The target is a tetratricopeptide repeat protein from Gammaproteobacteria, possibly a single domain of it: MDTIIKQAIELRKEAKYQESRDLLATLLDDEKYAAKAHLHIAWSYDNQGKEQQAIEHYVLSLSGVLSSVERFDALFGLASTYRSLGLYAEALSYFEQTK

The starting binder is an antibody Fv: VH: EVQLVESGGGLVQPGGSLRLSCAASGFISDLSLSHWVRQAPGKGLEWIGEIDVLSGYTNVHEKFKDRFTISVDKAKNSAYLQMNSLRAEDTAVYYCTRFYLDLTSLGLAEVWGQGTLVTVSS VL: DIQLTQSPSSLSASVGDRVTITCRASESISSELLNYLQWYQQKPGKAPKLLIYAASILQSGVPSRFSGSGSGTDFTLTISSLQPEDFATYYCQQLYSIPTFGQGTKLEIK

In silico complex, binder last:
């Protein structure tokens, strides 16, 4: 199980994001590792700038069993990613108002 | 504004039990951590434990595991500290906290209650 | 448990002074991504207040005269120009493992 996560991290570092997520997806039915897998999937989407998908996986990660470090990482990642998405949504709303 | 209010403190005899409550008001996402921290008179801060509000997963310091239990009631937006087999050295102000994503600042925030005093004395 | 040792244990300073408080961890509390250290301020009779998370990020509403730095085992809280309201006790806390607090640093008026 830790081997799968290590491989997924290496794939993400090589910018092979979908391959990394496909590997992590094999852990989602394992109660022990599902939350950790979601966290790494969120990081993969975050690295691609896919904020909405990252947020969904941060939330799924926080719904499961995480270590204290992993939980802080998930909250920090969610905050950072929401800030990016929030700013984008705010800018779009501003343009709609000024048309 | 987010606020926490502790209750349930008081005077108790050694060996007794107390249940502390921590009610949150204002909006806080269930994607938050609730902590319990205590401070003996004139002393520093001592972490007791935490609970993930959404999942219910707890992490309690080994020092307290056999006597203290943390729980949450999401419907009431409240956290609880059950304290059993109390000793004189448990005399302290007990604080609850919430560590959460603040949607106003889009950053992490932590709010503390005012604290509730527990005195364990014969 | 990871021990946090603050230096100094107490400090006298005047309004306008630059103040530095250190926190040393018994083992690294950093990952490749983050520093798992928080700074708190506590005034007498009041609950602690979070100042800084992730070693260097100010919580919203904290004055910019507060700053944090460091990584690994050595961390610093700096107040660039001390104000009357800054006289308090300061605590560091690590979240890398089971959370622990430093013993505190009391900052007093000279």
């Amino acid at each position: 199980m830790d081997t799968i996560i290590k491989q997924a991290i290496e794939l993400r570092k090589e910018a092979k994001y979908q391959e990394s997520r496909d590997l992590l997806a094999t852990l989602l039915d394992d109660e022990k590792y599902a939350a950790k897998a979601h966290l790494h999937i969120a990081w993969s989407y975050d690295n691609q700038g896919k904020e909405q998908q990252a947020i969904e996986h941060y939330v799924l990660s926080l719904s499961g069993v995480l270590s204290s470090v992993e939980r802080f990482d998930a909250l920090f990642g969610l905050a950072s990613t929401y800030r990016s998405l929030g700013l984008y949504a705010e800018a779009l709303s501003y343009f709609e108002q000024t048309k | 504004e987010v606020q926490l209010v502790e209750s349930g403190g008081g005077l108790v005899q050694p060996g007794g039990s107390l249940r502390l409550s921590c009610a949150a008001s204002g909006f806080i996402s269930d994607l938050s951590l609730s902590h319990w921290v205590r401070q003996a008179p004139g002393k520093g801060l001592e972490w007791i434990g935490e609970i993930d509000v959404l999942s219910g997963y707890t992490n309690v310091h080994e020092k307290f595991k056999d006597r203290f239990t943390i729980s949450v009631d999401k419907a009431k937006n409240s956290a609880y500290l059950q304290m059993n087999s109390l000793r004189a050295e448990d005399t302290a102000v007990y604080y609850c906290t919430r560590f959460y994503l603040d949607l106003t600042s889009l950053g992490l925030a932590e709010v503390w209650g005012q604290g509730t005093l527990v005195t364990v004395s014969s | 448990d990871i021990q946090l040792t603050q230096s100094p244990s107490s400090l006298s300073a005047s309004v306008g002074d630059r103040v530095t408080i250190t926190c040393r961890a018994s083992e690294s509390i950093s990952s490749e991504l983050l520093n798992y250290l928080q700074w708190y301020q506590q005034k007498p009779g009041k609950a602690p207040k979070l100042l800084i998370y992730a070693a260097s990020i100010l919580q919203s509403g904290v004055p910019s005269r507060f700053s944090g730095s460091g990584s690994g085992t050595d961390f610093t809280l700096t107040i660039s120009s001390l104000q009357p309201e800054d006289f308090a006790t300061y605590y560091c806390q690590q979240l890398y493992s089971i959370p622990t607090f430093g013993q505190g640093t009391k900052l007093e008026i000279k």

Binder residues carry H: for the heavy chain or L: for the light, numbered sequentially along each chain, and target residues have no prefix. Structures and binding changes alike are computed by a model, not measured.

The site is largely helical. CDR-H3 and the light chain cover a hydrophobic stretch comprising F72, L75, F76, L78, A79 and Y82. Beside it, CDR-H2 meets a more polar region running from S63 through a loop to S68 and R71.

Round 1 pairs L:Y53→W with L:I57→P, and the model suggests that these swaps leave affinity far lower than before. The framework tyrosine and the CDR-L2 isoleucine both rest against F76, whereas the variant cannot be placed reliably on the target. Tryptophan may crowd the site, or proline may distort the loop. The starting design remains the best design so far.

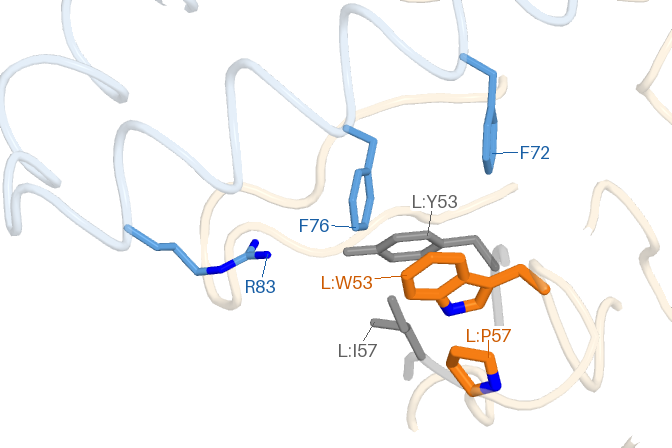
L:Y53→W and L:I57→P near F72, F76 and R83, with old side chains gray, new ones orange and target residues blue. Throughout, dashed lines are the polar contacts of just the one model drawn; the text follows the consensus of the predictions, so the two can differ.

In round 2, H:D52→K, H:L106→R, L:L34→I and L:Y53→W are together likely to be highly detrimental to binding. No dependable pose emerges, but charge offers a possible reason. Lysine replaces the salt-bridge partner of R71, and arginine replaces a leucine lying against Y82 and R83, putting like charges together twice. The other swaps alter the cover over F72 and F76.

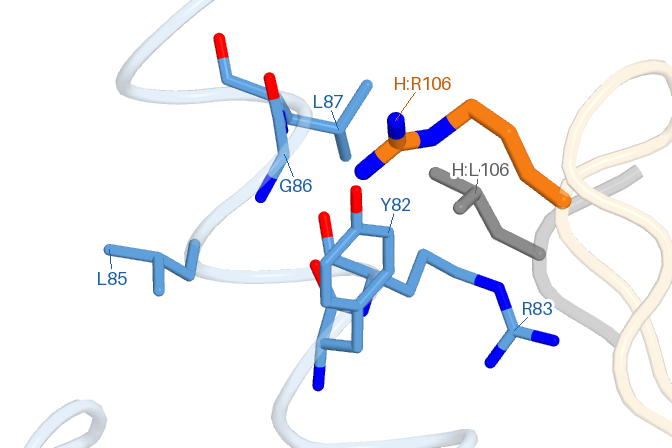
H:L106→R near Y82 and R83, with the variant laid onto the earlier design's pose.

Should round 3's H:L54→G and L:L34→F be made, predicted recognition deteriorates sharply. Glycine removes the side chain that meets S63, while phenylalanine adds bulk where leucine fits against F72 and F76. With the variant's placement uncertain, either could be responsible.

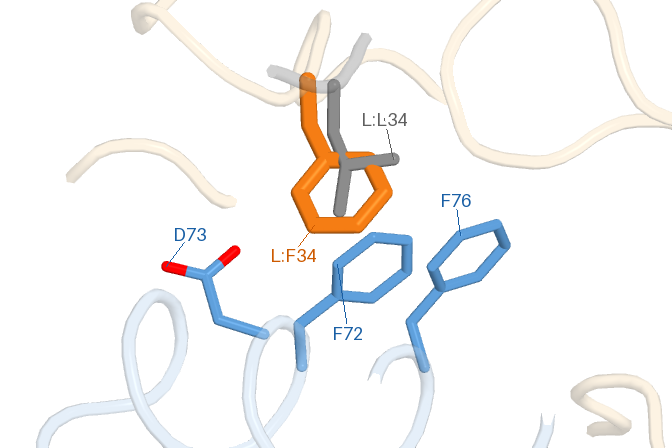
L:L34→F beside F72, D73 and F76.

For L:Y53→S with L:Y96→F, in round 4, the model expects binding to fall steeply, and it settles on no pose. L:Y96 only grazes V69, so losing the tyrosine ring against F76 seems the likelier cause. Both larger and smaller replacements for L:Y53 have now fared badly, though always alongside other swaps.

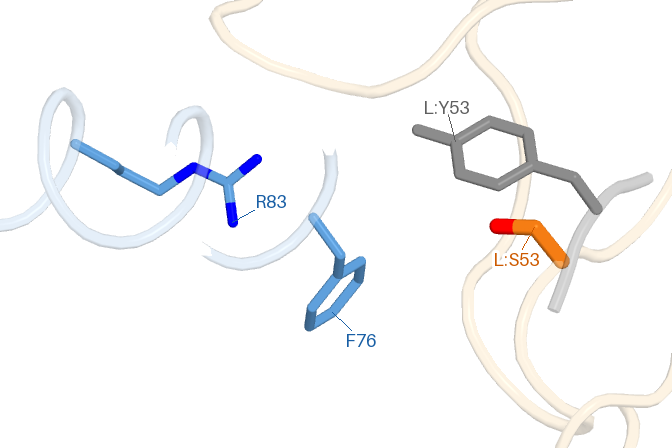
L:Y53→S near F76 and R83.

If H:L33→N, H:D52→F, H:F99→K and H:L101→R are made in round 5, binding is likely to be much poorer. The first two positions originally contact R71, while H:F99 covers F72 and L75, and H:L101 covers L78 and A79. Burying charges on that hydrophobic surface would be costly, which may be why no credible complex forms.

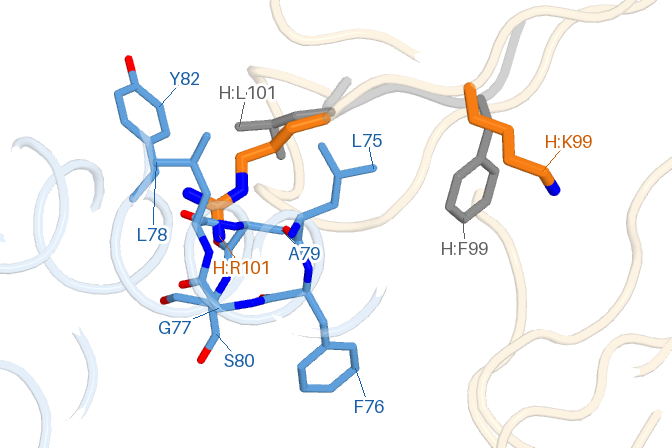
H:L101→R and H:F99→K near L75, F76, L78, A79 and Y82, with the variant laid onto the earlier design's pose.

Given round 6's H:F99→W and H:L108→K, predicted binding drops heavily, again without a trustworthy pose. The original CDR-H3 residues share L75 and reach F72 and F76 respectively. Tryptophan may be too large here, and lysine would shed water without an acidic partner among those residues.

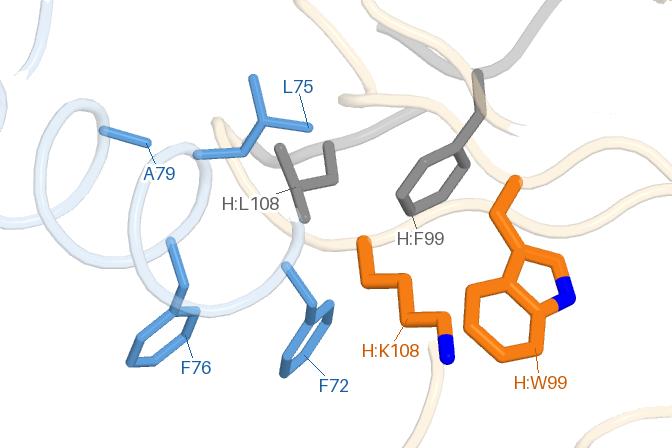
H:L108→K and H:F99→W beside F72, L75, F76 and A79.

The model suggests that H:G107→S with L:Y36→G, in round 7, leaves affinity lower than before. H:107 merely brushes R83 in either form. The CDR-L1 tyrosine, however, lies against V69, F72 and D73 and hydrogen-bonds to D73. Glycine keeps none of this, which probably accounts for the decline.

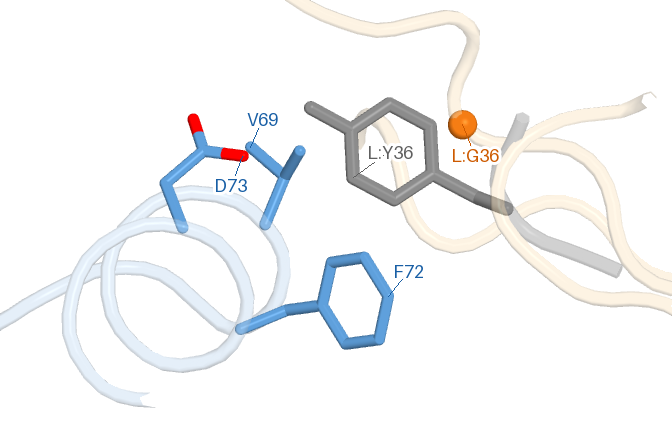
L:Y36→G beside V69, F72 and D73.

In round 8, H:L101→F with H:G107→S is likely to be neutral for binding. Phenylalanine keeps A79 and trades L78 for Y82, apparently one hydrophobic contact for another, while L:L34 gains a contact with D73. The serine stays peripheral, and its presence in a neutral variant further implicates L:Y36 in the previous round. The starting design is retained.

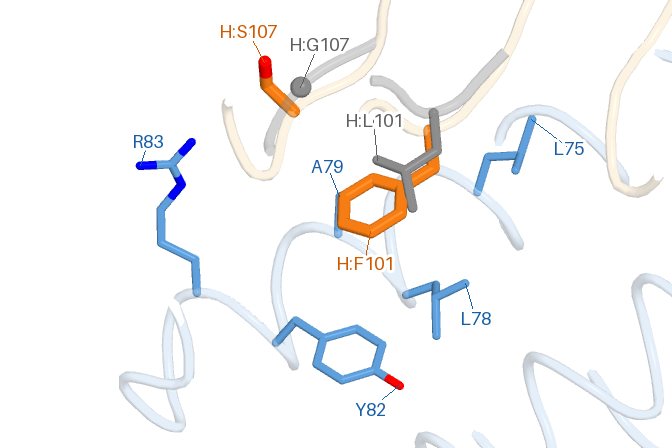
H:L101→F and H:G107→S near L78, A79, Y82 and R83.

Should round 9's H:D52→S and H:Y57→N be made, recognition is predicted to improve. Serine gives up the salt bridge to R71, but H:E50 now forms one. H:57 exchanges packing on V65 for a backbone hydrogen bond to R71, while H:S55 gains contact with S63 and H:L101 with Y82. Smaller polar residues may let CDR-H2 settle more closely against the target. Both swaps are carried forward in the best design so far.

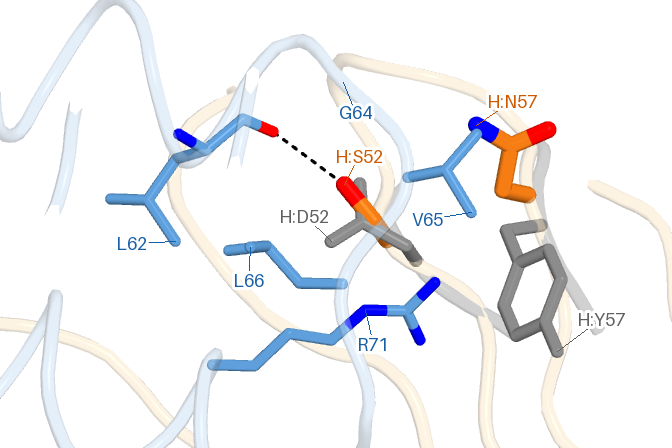
H:Y57→N and H:D52→S near L62, V65 and R71.

For H:S55→T with H:L101→A, in round 10, the model expects binding to fall. Threonine keeps the S63 contact, but alanine reaches only L78 and A79, losing Y82. H:L103 picks up Y82 and H:L108 gains F72, while H:E50 loses its packing on S68. Taken with round 8, this suggests that H:101 benefits from a sizeable hydrophobic side chain.

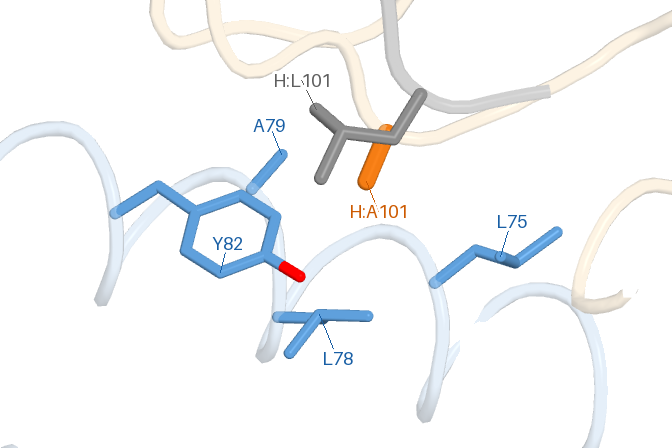
H:L101→A beside L75, L78, A79 and Y82.

If H:N59→L, H:Y100→F, L:L34→P and L:N35→D are made in round 11, binding is likely to be better. H:59 trades hydrogen bonds to S68 and the L66 backbone for packing along S67, S68 and R71. Even polar residues offer carbon surface, which leucine may exploit. Proline preserves the contacts with F72 and F76, and the other two positions have no lasting contact before or after. Credit cannot be divided, and all four join the best design so far.

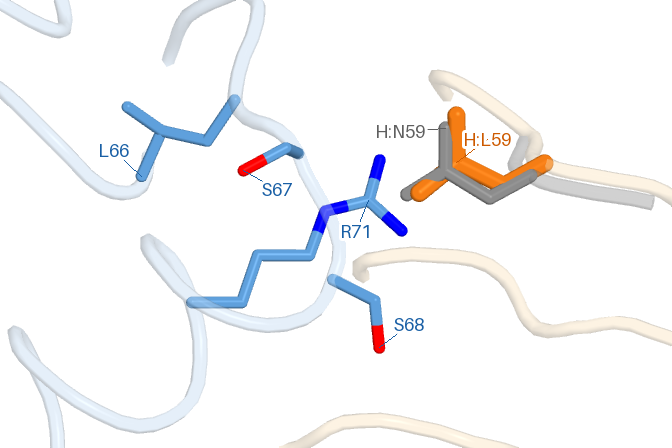
H:N59→L beside L66, S67, S68 and R71.

Given round 12's H:T58→A, H:L59→H, H:L106→I and H:G107→F, predicted binding drops sharply and the pose becomes uncertain. H:T58 and H:G107 only skim R71 and R83 respectively, but the leucines make substantial contacts, including a backbone hydrogen bond from H:L106 to R83. Histidine may pack less well, and branching or bulk may reshape CDR-H3.

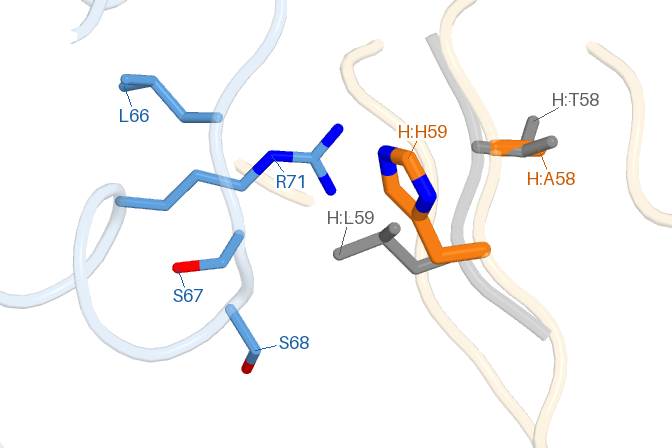
H:L59→H and H:T58→A near S67, S68 and R71, with the variant laid onto the earlier design's pose.

The model suggests that H:L54→G with L:L33→G, in round 13, leaves affinity far lower than before. H:54 loses L62 and S63, and L:33 loses W43. The damage spreads along CDR-H2, where H:S52 loses its hydrogen bond to the L62 backbone and H:L59 leaves S67 and S68. This hints that H:L54 steadies the whole loop.

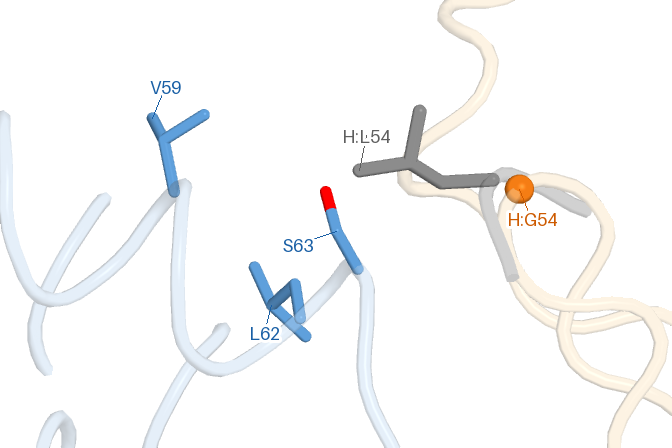
H:L54→G beside V59, L62 and S63.

In round 14, L:S30→Y with L:L33→G is likely to be neutral for binding, and neither is adopted. L:30 makes no stable contact in either form, and the W43 contact disappears again. That contact thus looks dispensable, pointing to H:L54→G as the main liability in round 13.

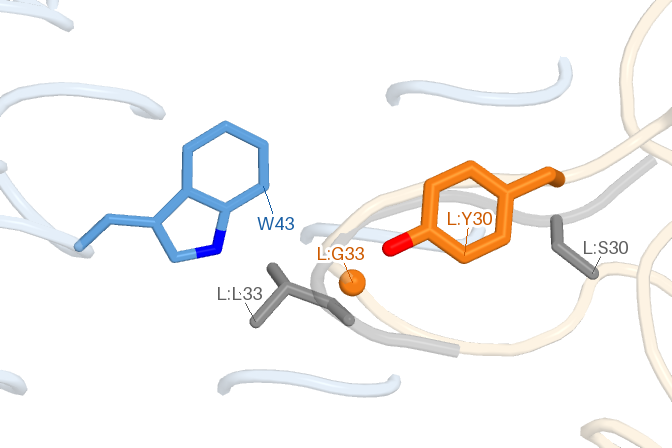
L:L33→G and L:S30→Y near W43.

Should round 15's H:V53→F and L:Y36→A be made, predicted recognition deteriorates greatly. Alanine retains F72 but loses V69 and D73, including the hydrogen bond. L:E32 shifts its salt bridge from K13 to R12, and new CDR-L1 contacts with W43 and D73 apparently fail to compensate. H:53 stays off the target but could act indirectly, since H:S52 loses its bond to L62 and H:L101 leaves L78.

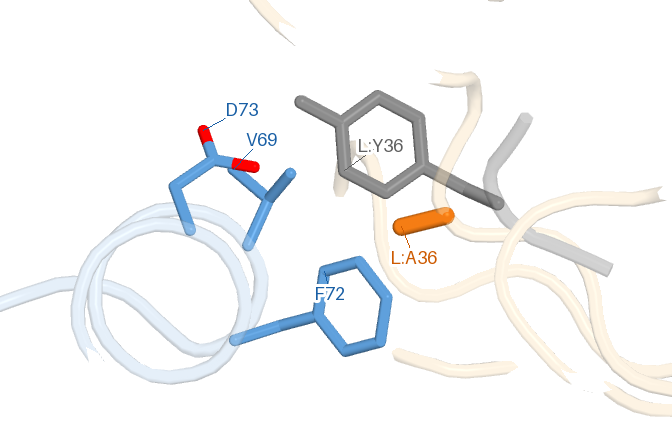
L:Y36→A beside V69, F72 and D73.

For H:L33→F, H:N57→T, H:L59→N and L:I98→V, in round 16, the model expects binding to fall. Phenylalanine adds L62 to its contacts with R71 and L75, and L:98 remains out of contact. Threonine keeps the bond to R71 but loses asparagine's hydrogen bond to the G64 backbone, while the restored H:N59 makes only glancing contacts. H:S52, H:L54 and H:S55 also lose contacts, so a looser CDR-H2 is a plausible cause.

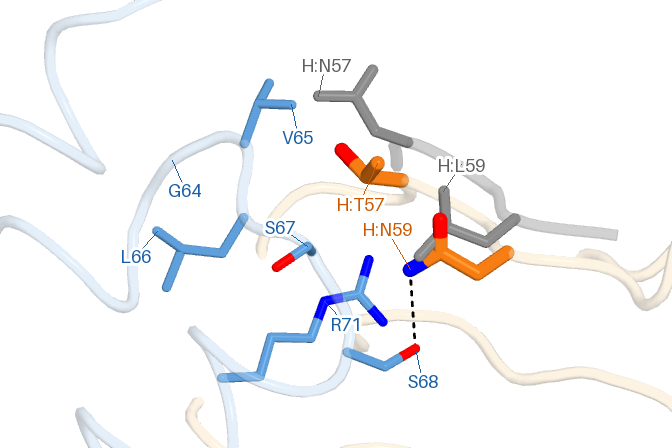
H:L59→N and H:N57→T near G64, S67, S68 and R71.

If H:L54→S and H:N57→H are made in round 17, binding is likely to be much poorer, with no reliable pose. Serine offers little surface to L62 and S63, and histidine may not reproduce asparagine's hydrogen bond to G64. Every variant that shortens H:L54 has fared very badly.

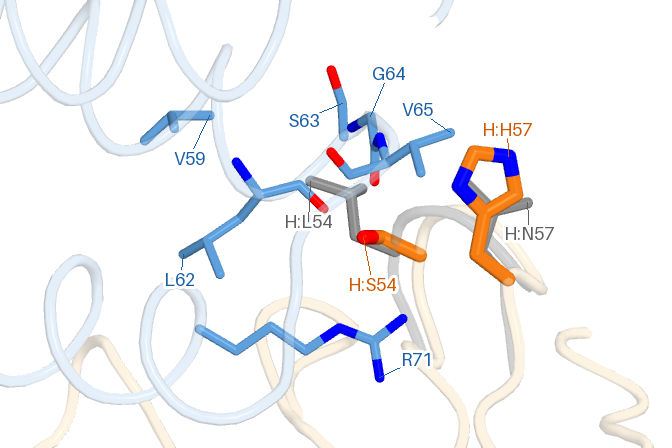
H:L54→S and H:N57→H near L62, S63, G64 and R71, with the variant laid onto the earlier design's pose.

Given round 18's L:L33→G and L:I98→G, predicted binding rises, and both swaps are kept. L:33 again gives up W43, and L:98 has no persistent contact in either form, so the contacts do not explain the gain. Since L:L33→G brought no benefit with other partners, the CDR-L3 glycine may be contributing, perhaps through loop shape.

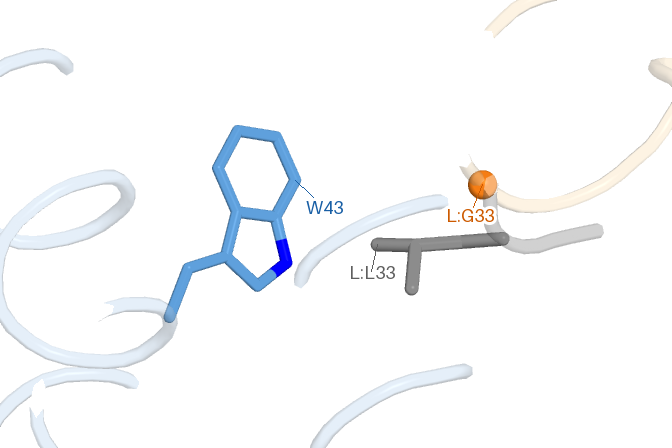
L:L33→G near W43.

This design is the best overall, with a confidently modelled interface and far better predicted binding than the start. It carries H:D52→S, H:Y57→N, H:N59→L, H:Y100→F, L:L33→G, L:L34→P, L:N35→D and L:I98→G.

Its sequence is: VH: EVQLVESGGGLVQPGGSLRLSCAASGFISDLSLSHWVRQAPGKGLEWIGEISVLSGNTLVHEKFKDRFTISVDKAKNSAYLQMNSLRAEDTAVYYCTRFFLDLTSLGLAEVWGQGTLVTVSS VL: DIQLTQSPSSLSASVGDRVTITCRASESISSEGPDYLQWYQQKPGKAPKLLIYAASILQSGVPSRFSGSGSGTDFTLTISSLQPEDFATYYCQQLYSGPTFGQGTKLEIK

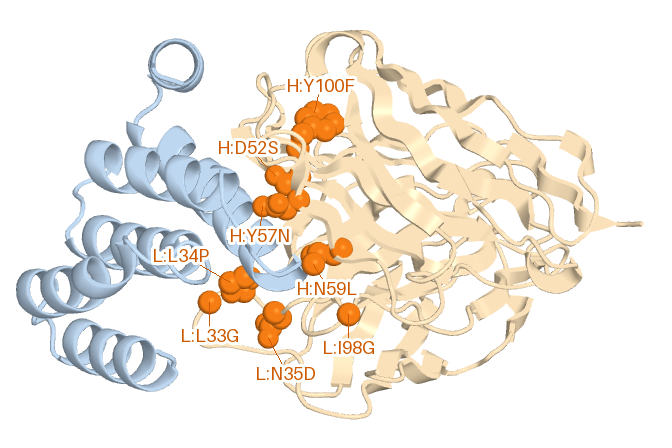
The whole final complex, with the target pale blue, the binder pale orange and side chains that differ from the start as orange spheres.

Against this target, the predictions favor well-fitted hydrophobic cover from F72 to Y82. That means phenylalanine at H:99, leucine at H:106 and H:108, and leucine or phenylalanine at H:101, with L:P34, L:Y53 and L:I57 against F76. They also favor tyrosine at L:36, which combines packing with a hydrogen bond to D73.

From L62 to R71, the favored arrangement is mixed: leucines at H:54 and H:59 for packing, small polar H:S52 and H:N57 for hydrogen bonds to the target backbone, and acidic H:E50 for R71. The W43 contact appears optional. Although the swaps were only tried in combination, the predictions argue against putting positive charge on the hydrophobic stretch or near R71 and R83, enlarging the residues around F72 and F76, and shortening H:L54 or L:Y36.